A lone tryptophan sits on the helix at the heart of this site, with leucine, isoleucine and valine around it and lysines just beyond. The target is inosine-5'-monophosphate dehydrogenase, an enzyme of guanine nucleotide synthesis, and the sequence may cover only one domain of it. Every structure and binding effect below is inferred by computation; none is observed in an experiment.

Target: MYKILVSDIMTREPLVISPNANLLECAKKMVKKKTGSLLLVEKKKLIGLISTQDILWALVKKSQKDLSSIQAKDISPKKIAVIKPSATLEEALKKMKKSRFERLPVIDNNELVGLITTKDILSFNPEIYPELQEFAEIREEARKLKLVKKAKEKKMSGFREGICEECGNYGRLERHKGMLICVSCKEA
Starting binder: SSREEERAIAERMLEDLLEITTEEMAEIRERLGEENVDRLVELARRVREEGPDAIFDFLESLMQ

Co-folded model of the target and the binder:
Amino acid sequence: MYKILVSDIMTREPLVISPNANLLECAKKMVKKKTGSLLLVEKKKLIGLISTQDILWALVKKSQKDLSSIQAKDISPKKIAVIKPSATLEEALKKMKKSRFERLPVIDNNELVGLITTKDILSFNPEIYPELQEFAEIREEARKLKLVKKAKEKKMSGFREGICEECGNYGRLERHKGMLICVSCKEA
Amino acid sequence: SSREEERAIAERMLEDLLEITTEEMAEIRERLGEENVDRLVELARRVREEGPDAIFDFLESLMQ
């Protein structure tokens, strides 16, 4: 039976920032990219990781210092759990659960080559959702998906998934001239 | 009062979010002042109720 590897589903261009970046720069990138964490990388080598929680912790513990006066490398956790691209998803899940990290940088030959998250695993294999419910980000993603699904069900008049009545492909369909067809057929 | 109970719960949420003790929370309140603590307490409440994405709104408010 074929086993799925970390390299098969990992994010290959994870969001990164210089270890010398200050926390204001980190916060700006986190907000702009809607990401809860950034990898601190220098010349393809993983130096650290900074999260929104680390920024909050720095604000509380370092008094009311300006975010621009604190470097990301100075507050990054010193030990970061990582994984190889050749590891299986089962191995990745076990490591996430034991370390309580929702994100594992993927390292090959001492270089950062990707990032695998509990969201990546859930997206690929939804049936393991019960094992992932202990992670707050997974519960939040499930809540968001329910809200989006309700909104789409209320707006069913113009958008559906199914078999294109013109080409027979499965995908997103729009109503066009009384038929449900895919975007490719509509635009042709 | 109901309002005081809600605030106490929210302060405990902040303590949990940051993994600090009640004693550390008192120290932080003295250092940061009530206005800043109130903002953090509200953030912790929002994180609990809306999820961690509420932190992005808070971070955006800090970028001046």
């Amino acid at each position: 039976m074929y086993k799925i590897l970390v390299s098969d589903i990992m994010t290959r261009e994870p969001l990164v920032i210089s270890p010398n970046a200050n926390l204001l720069e980190c916060a700006k990138k986190m907000v702009k990219k809607k990401t809860g964490s950034l990898l601190l990388v220098e010349k393809k080598k993983l130096i650290g990781l900074i999260s929104t929680q680390d920024i909050l912790w720095a604000l509380v513990k370092k008094s009311q210092k300006d975010l621009s006066s604190i470097q990301a490398k100075d507050i990054s956790p010193k030990k970061i759990a990582v994984i190889k691209p050749s590891a299986t998803l089962e191995e990745a899940l076990k490591k996430m659960k034991k370390s309580r990290f929702e994100r594992l940088p993927v390292i090959d030959n001492n270089e950062l080559v990707g990032l695998i998250t509990t969201k990546d695993i859930l997206s690929f294999n939804p049936e393991i959702y019960p094992e992932l419910q202990e992670f707050a980000e997974i519960r939040e993603e499930a809540r968001k998906l329910k809200l989006v699904k309700k909104a789409k069900e209320k707006k069913m008049s113009g958008f559906r998934e199914g078999i294109c009545e013109e080409c027979g492909n499965y995908g997103r369909l729009e109503r066009h001239k009384g038929m449900l067809i895919c975007v490719s057929c509509k635009e042709a | 009062s109901s309002r005081e109970e809600e605030r106490a719960i929210a302060e405990r949420m902040l303590e949990d979010l940051l993994e600090i003790t009640t004693e550390e929370m008192a120290e932080i309140r003295e250092r940061l002042g009530e206005e800043n603590v109130d903002r953090l307490v509200e953030l912790a409440r929002r994180v609990r109720e809306e999820g961690p994405d509420a932190i992005f709104d808070f971070l955006e408010s800090l970028m001046q």

The tryptophan is W57. Its helix runs from T52 to K62 and leads into a polar loop, S63 to K65. Beside it lie a second helix (L24 to V31), a loop (K34 to G36) and a more distant helix carrying E137, E140 and R143.

The binder is a 64-residue minibinder of four helices. At the start, its L18, L43, I55 and F58 cover target L56, while F56 and M63 fill the groove along M30, V31 and K28. On the polar side, binder E24 forms a salt bridge with target K61, and R31 hydrogen-bonds to S63 and to the backbone of V60. This design is the first current lead.

## Round 1: I9T, E27R

I9 is on the binder's first helix and E27 on its second. Neither has a steady contact with the target. The changes swap a greasy residue for a small polar one, and a negative charge for a positive one.

In the event of I9T with E27R, affinity for the target will probably increase. T9 and R27 are carried forward in the current lead. Neither gains a steady contact, so the contacts don't explain the result.

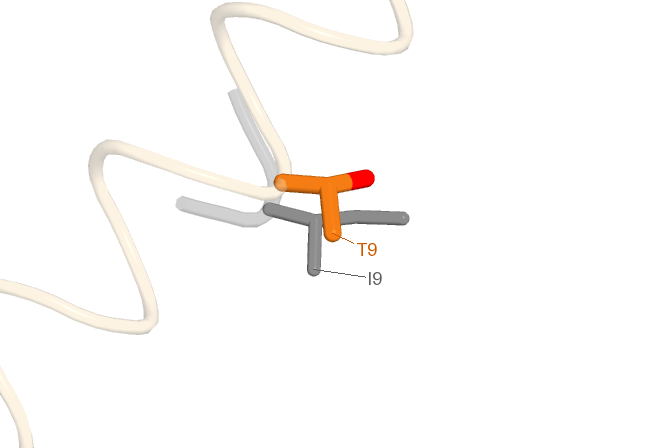
I9T in close-up, old side chain gray and new one orange, with no target residue (these would be blue) close enough to be drawn. These views use one predicted model apiece and draw its polar contacts as dashes; the text follows the consensus of the predictions, so the two can differ.

## Round 2: L17Q, L32I, L40I, F58M

L17, on helix 1, hydrogen-bonds through its backbone to target Q53. L32 and L40 make only slight contact around V60, and F58, on helix 4, lies against L56.

Binding strength for the L17Q, L32I, L40I and F58M variant seems far lower than for the current lead, which stays as it is. The model finds no reliable placement for the variant, so its new contacts can't be read. One possible reason is that M58 gives up an aromatic ring over L56, but four changes came together.

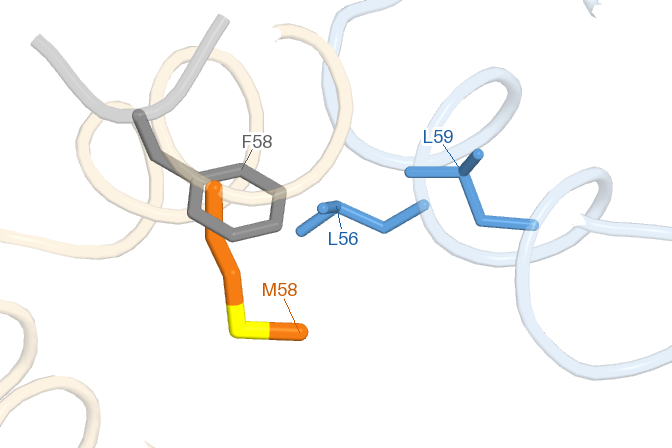
F58M in close-up, laid onto the earlier design's pose, with target L56 and L59.

## Round 3: E50M, M63F

E50, on helix 3, lightly touches target E140 and R143. M63, near the end of helix 4, nestles among L24, A27, K28 and V31.

The affinity predicted for E50M with M63F trails that of the current lead, which is kept. No dependable pose emerges. The bulkier, stiffer F63 may fit this pocket less well than methionine, though E50M could equally be at fault.

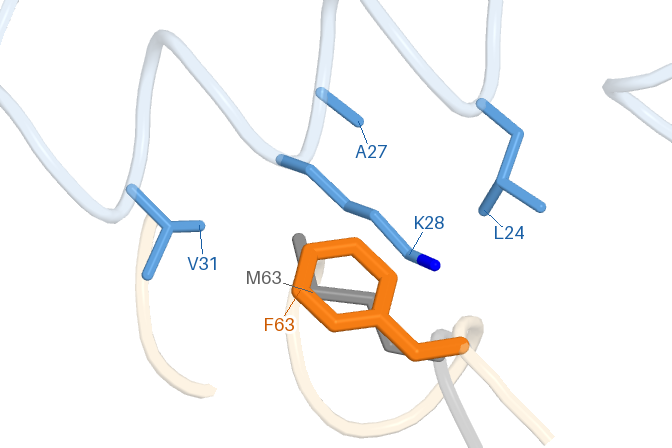
M63F in close-up, with target L24, A27, K28 and V31.

## Round 4: F56Y, E60L

F56, on helix 4, fills the space between M30, V31, K34 and T35. One turn along, E60 grazes V31. The first change adds a hydroxyl to the ring, and the second replaces a charge with a greasy side chain.

Where F56Y and E60L are made, this binder's affinity is predicted to slip badly. The current lead stands. The variant's pose is uncertain. A likely reason is that tyrosine brings a polar group into a largely nonpolar contact, but the pair isn't separated.

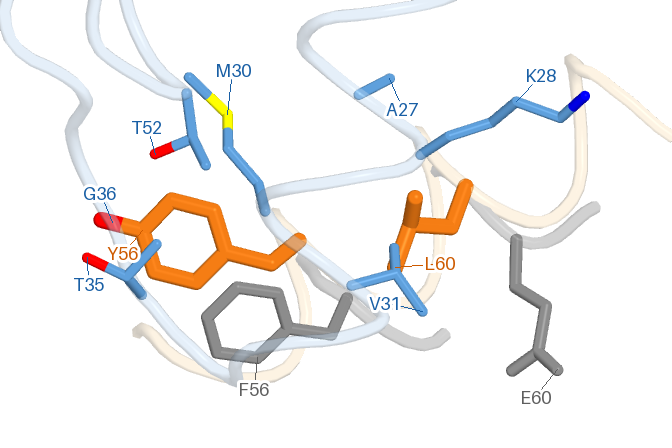
F56Y and E60L in close-up, laid onto the earlier design's pose, with target A27, K28, M30, V31, T35, G36 and T52.

## Round 5: L18M, M63I

L18, on helix 1, rests against L56 and V60, and its backbone hydrogen-bonds to W57. M63 again sits among L24, A27, K28 and V31. Both changes keep the side chains nonpolar.

It is L18M with M63I that is being evaluated, and the resulting binder is predicted to be a looser binder of the target than the current lead, which is retained. The model can't settle the interface. Since polarity is unchanged, side-chain shape is the likelier issue, at one position or both.

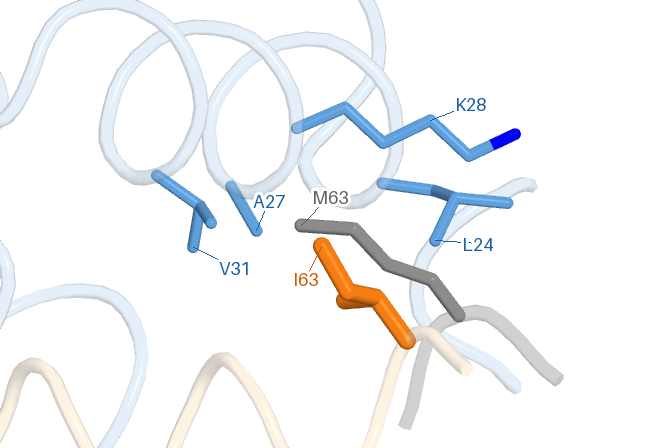
M63I in close-up, with target L24, A27, K28 and V31.

## Round 6: I20V, R48A, P52E

I20, in the loop after helix 1, touches W57. R48, on helix 3, has no steady contact. P52, at the start of helix 4, leans on target E140.

In the event of I20V, R48A and P52E, affinity for the target will probably increase. All three changes join the current lead. V20 still touches W57, and the backbone of A48 now hydrogen-bonds to R143. E52 comes near E137, which has the same charge, while binder L59 loses its contact with T52. Removing a positive charge near R143 may help, but nothing here isolates it.

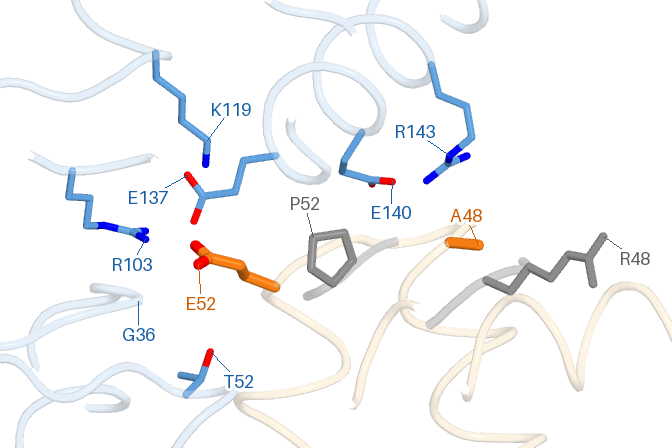
P52E and R48A in close-up, with target G36, T52, R103, K119, E137, E140 and R143.

## Round 7: L17V, L40F, A48V, F58I

In the current lead L17 lies against L56, as does F58. L40 barely reaches V60, and the backbone of A48 bonds to R143.

Binding strength for the L17V, L40F, A48V and F58I variant seems far lower than for the current lead, which is unchanged. No trustworthy pose shows what the new residues do. Smaller side chains at 17 and 58 may cover L56 less fully, but this can't be separated from the other two changes.

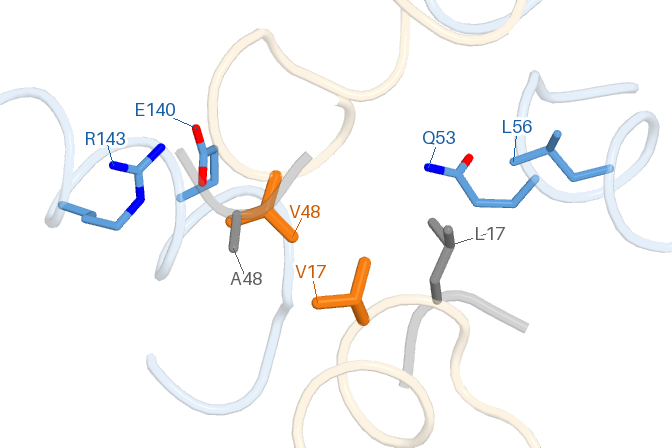
L17V and A48V in close-up, laid onto the earlier design's pose, with target Q53, L56, E140 and R143.

## Round 8: I28L, E49D, E52Y

I28, on helix 2, touches W57 and V60. E49, on helix 3, hydrogen-bonds through its backbone to R143. E52 is the residue standing close to like-charged E137.

The affinity predicted for I28L, E49D and E52Y falls far behind that of the current lead, which holds its place. The complex isn't placed with confidence. Y52 removes the like-charge pair with E137, so that repulsion alone can't explain the ranking, and the cause stays open.

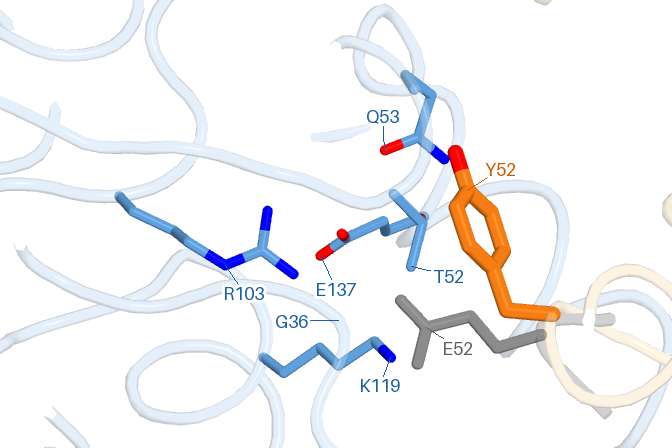
E52Y in close-up, laid onto the earlier design's pose, with target G36, T52, Q53, R103, K119 and E137.

## Round 9: L18V, L43F, A48S

L18 now rests on V60, while L43, on helix 3, covers L56. A48 keeps its backbone bond to R143.

Where L18V, L43F and A48S are made, this binder's affinity is predicted to slip badly, and the current lead remains. Again the predicted pose is too unsure to yield contacts. V18 is shorter and F43 larger than leucine, so a poorer fit against the L56 and V60 surface is plausible, without saying which matters more.

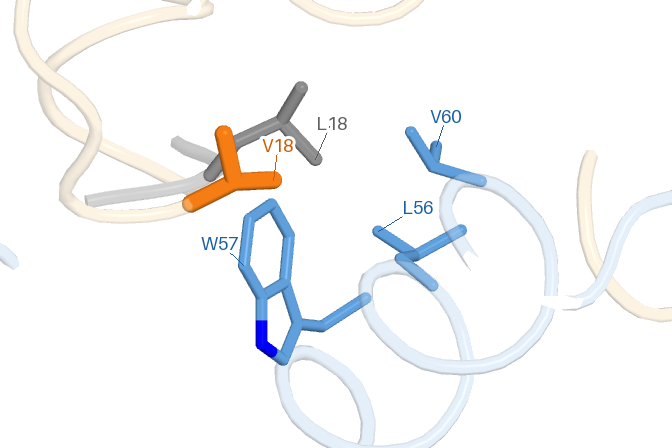
L18V in close-up, laid onto the earlier design's pose, with target L56, W57 and V60.

## Round 10: L32Q, M63I

L32, on helix 2, makes faint contact with V60 and S63. M63 holds its place among L24, A27, K28 and V31.

It is L32Q with M63I that is being evaluated, and the resulting binder is predicted to be a looser binder of the target than the current lead, which isn't replaced. This time the contacts are readable. The side chain of Q32 hydrogen-bonds to the backbone of V60, while I63 keeps L24, A27 and K28 but loses V31. That lost nonpolar contact may outweigh the new bond.

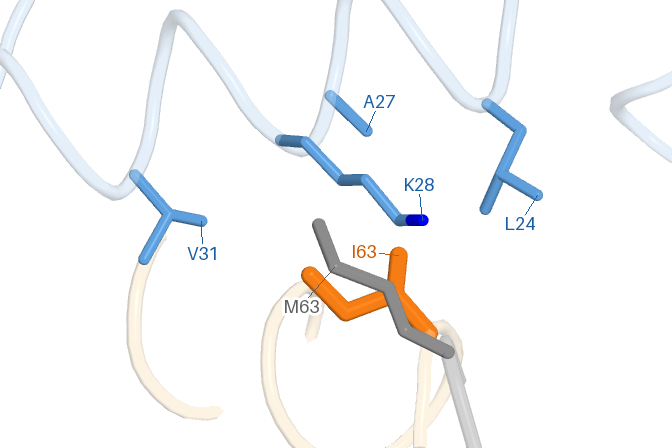
M63I in close-up, with target L24, A27, K28 and V31.

## Round 11: I28V, L32Q, N36M, V47H

I28 touches W57 and V60, and L32 only brushes V60 and S63. On helix 3, N36 has no steady contact and V47 barely meets E140.

In the event of I28V, L32Q, N36M and V47H, affinity for the target will probably increase by a large margin. All four changes enter the current lead. V28 keeps V60 but loses W57, and H47 touches nothing steadily. M36 reaches L59 and Q64. The side chain of Q32 bonds to the backbone of L59, K62 and Q64. Elsewhere, L59 regains T52, the backbone of L62 bonds to Q64, and L17 loses L56. A polar side chain suits exposed backbone here, which may be part of the gain, but the four changes share the credit.

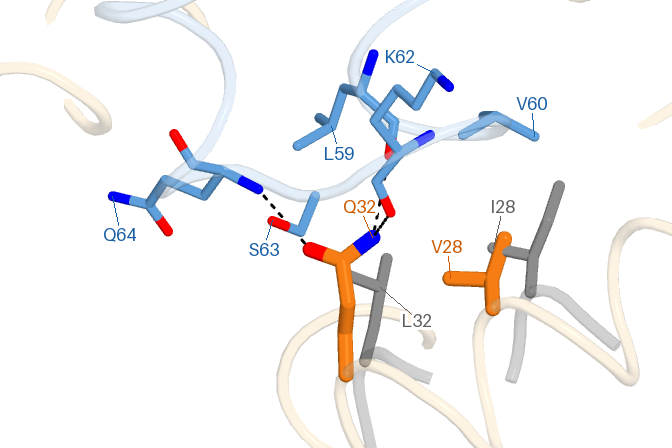
L32Q and I28V in close-up, the old binder laid onto the new pose, with target L59, V60, K62, S63 and Q64.

## Round 12: L17Q, R31K, L62Q

L17 lightly touches Q53. The side chain of R31 hydrogen-bonds to the backbone of K61. L62, late in helix 4, touches Q64 and bonds to it through its backbone.

Binding strength for the L17Q, R31K and L62Q variant seems far lower than for the current lead, which is kept. The binder shifts on the target. Q17 and K31 have no steady contact, and Q62 moves to L59. Binder L18 lets go of L56, and Q32 trades its bonds to the backbone of L59 and Q64 for one to V60. The loss of several contacts at once fits the result, but doesn't single out a change.

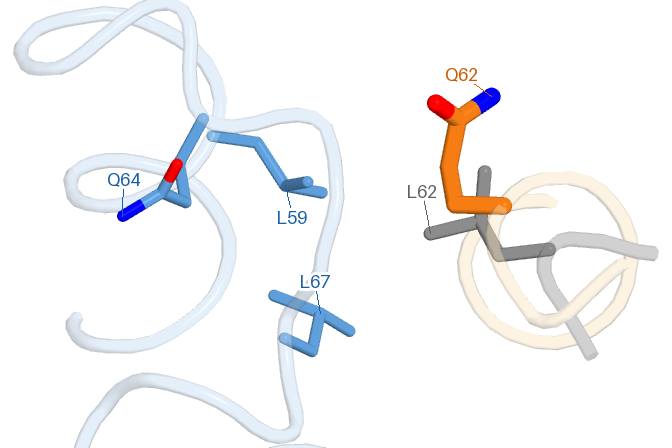
L62Q in close-up, with target L59, Q64 and L67.

## Round 13: E24L, L62E

E24, on helix 2, forms the salt bridge with K61. L62 again pairs with Q64 through side-chain contact and a backbone bond.

The affinity predicted for E24L with L62E falls far behind that of the current lead, which carries on. The variant's placement is unreliable. Leucine can't pair with the charge on K61, a likely cost, though L62E may add its own.

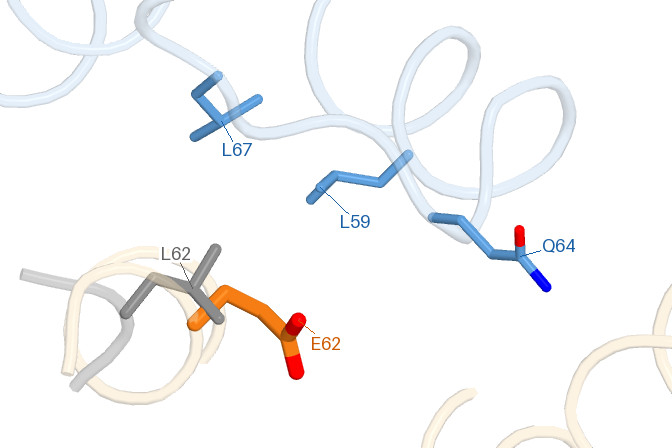
L62E in close-up, with target L59, Q64 and L67.

## Round 14: R31H, A48L, E52R

The side chain of R31 bonds to the backbone of K61, A48 barely touches R143, and E52 still stands near E137. On charge alone, arginine beside E137 looks attractive.

Where R31H, A48L and E52R are made, this binder's affinity is predicted to slip badly, so the current lead stays. No firm pose is available. R52 would also stand near the positive R103 and K119, which may offset any attraction to E137, but the other two changes are equally open to blame.

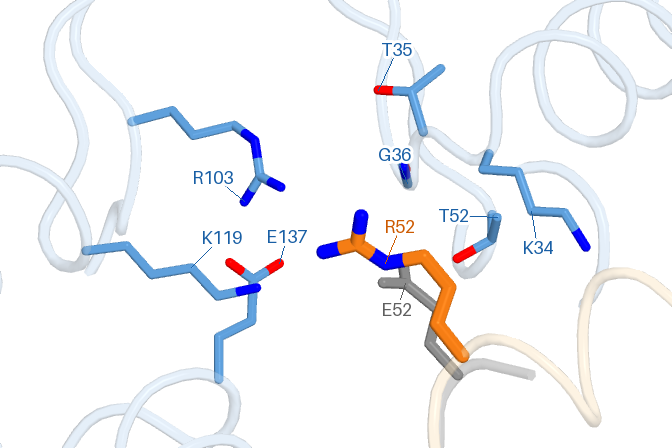
E52R in close-up, laid onto the earlier design's pose, with target K34, T35, G36, T52, R103, K119 and E137.

## Round 15: E11L, E24D

E11, on helix 1, has no steady contact. E24 holds its salt bridge with K61, and aspartate would keep the charge on a shorter side chain.

It is E11L with E24D that is being evaluated, and the resulting binder is predicted to be a tighter binder of the target than the current lead. Both changes are carried forward. L11 still touches nothing steadily. D24 keeps the salt bridge and also lies against K61, as V20 now does, while M25 meets V60 and R31 meets S63. In exchange, R31 loses its bond to the backbone of K61, Q32 its bond to that of Q64, and M36 its contact with L59. The closer contact with K61 may help, but E11L isn't tested apart.

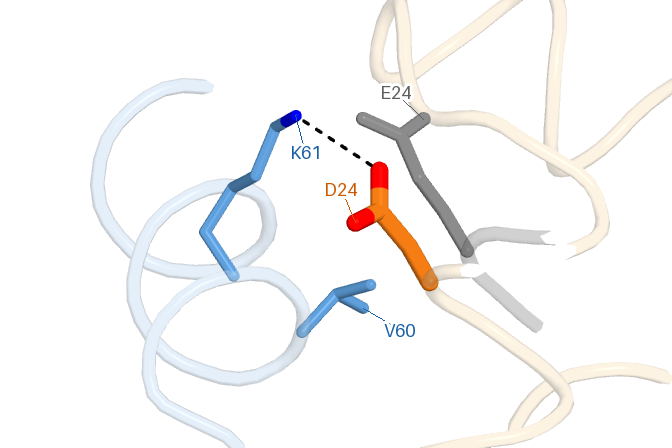
E24D in close-up, with target V60 and K61.

## Round 16: R7K, M63I

R7, on helix 1, has no steady contact, and lysine keeps its charge. M63 now touches A27, K28 and V31.

In the event of R7K with M63I, affinity for the target will probably stay put, and the current lead is left as it is. K7 touches nothing steadily. I63 keeps all three of its neighbors, which fits the level result, although F56 loses T52.

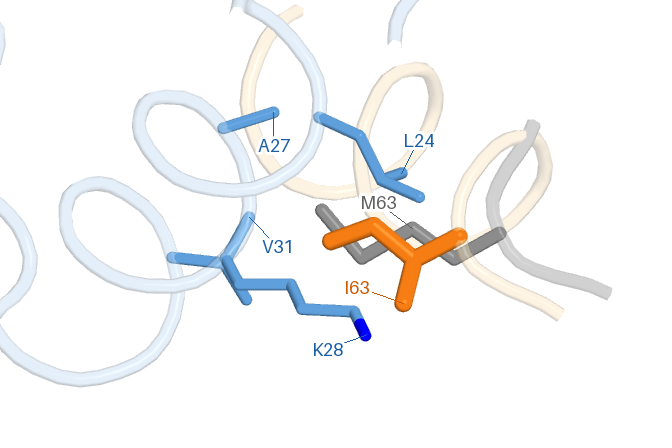
M63I in close-up, with target L24, A27, K28 and V31.

## The final design

The best design is the lead from round 15. It carries T9, L11, V20, D24, R27, V28, Q32, M36, H47, A48 and E52, and is predicted to bind far better than the starting binder, with a confidently modelled interface.

Final binder: SSREEERATALRMLEDLLEVTTEDMARVRERQGEEMVDRLVELARRHAEEGEDAIFDFLESLMQ

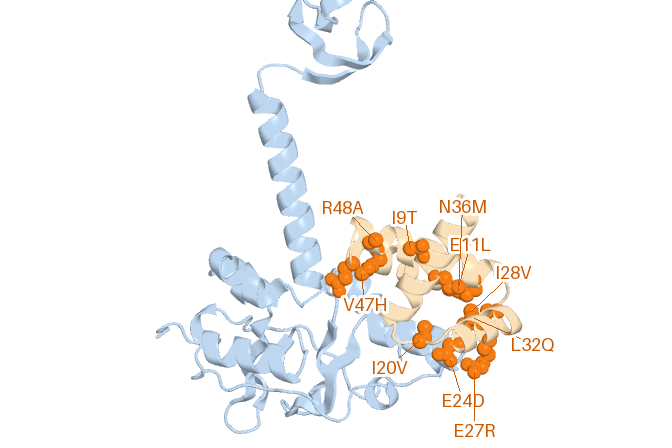
The whole final complex, target pale blue and binder pale orange, with the side chains that differ from the start as orange spheres.

## What this target wants from a binder

The predictions favor a nonpolar core on helix 4. F56 fills the groove formed by M30, V31, K34, T35, G36 and T52, and its one replacement, tyrosine, came with a large predicted loss alongside E60L. F58 covers L56 and L59, and groups containing methionine or isoleucine there fared far worse. I55 also touches L56 but was never varied. L18 and L43 complete the cover over L56, and every group that altered them lost ground.

Position 63 wants a nonpolar side chain that reaches A27, K28 and V31. Methionine does this throughout. Isoleucine is level in one pairing and worse in two, and phenylalanine is worse in its only trial.

Near K61, position 24 favors an acid: glutamate and aspartate both form the salt bridge, while the group with leucine falls far behind. Close by, V28 lies on V60, and Q32 suits the polar edge at S63 and Q64, though glutamine also appears in one losing pair. Arginine at 31 looks worth keeping, since the groups with lysine or histidine do much worse.

Small alanine at 48 and glutamate at 52 belong to the best design, and each replacement tried later came in a group that lost heavily. The closeness of E52 to E137 remains an unexplained blemish. What the predictions advise against is disturbing the leucines and phenylalanines over L56, putting polar groups into the groove by V31, or giving up the negative charge facing K61. Most changes were tested in groups, so these are leanings, not isolated effects.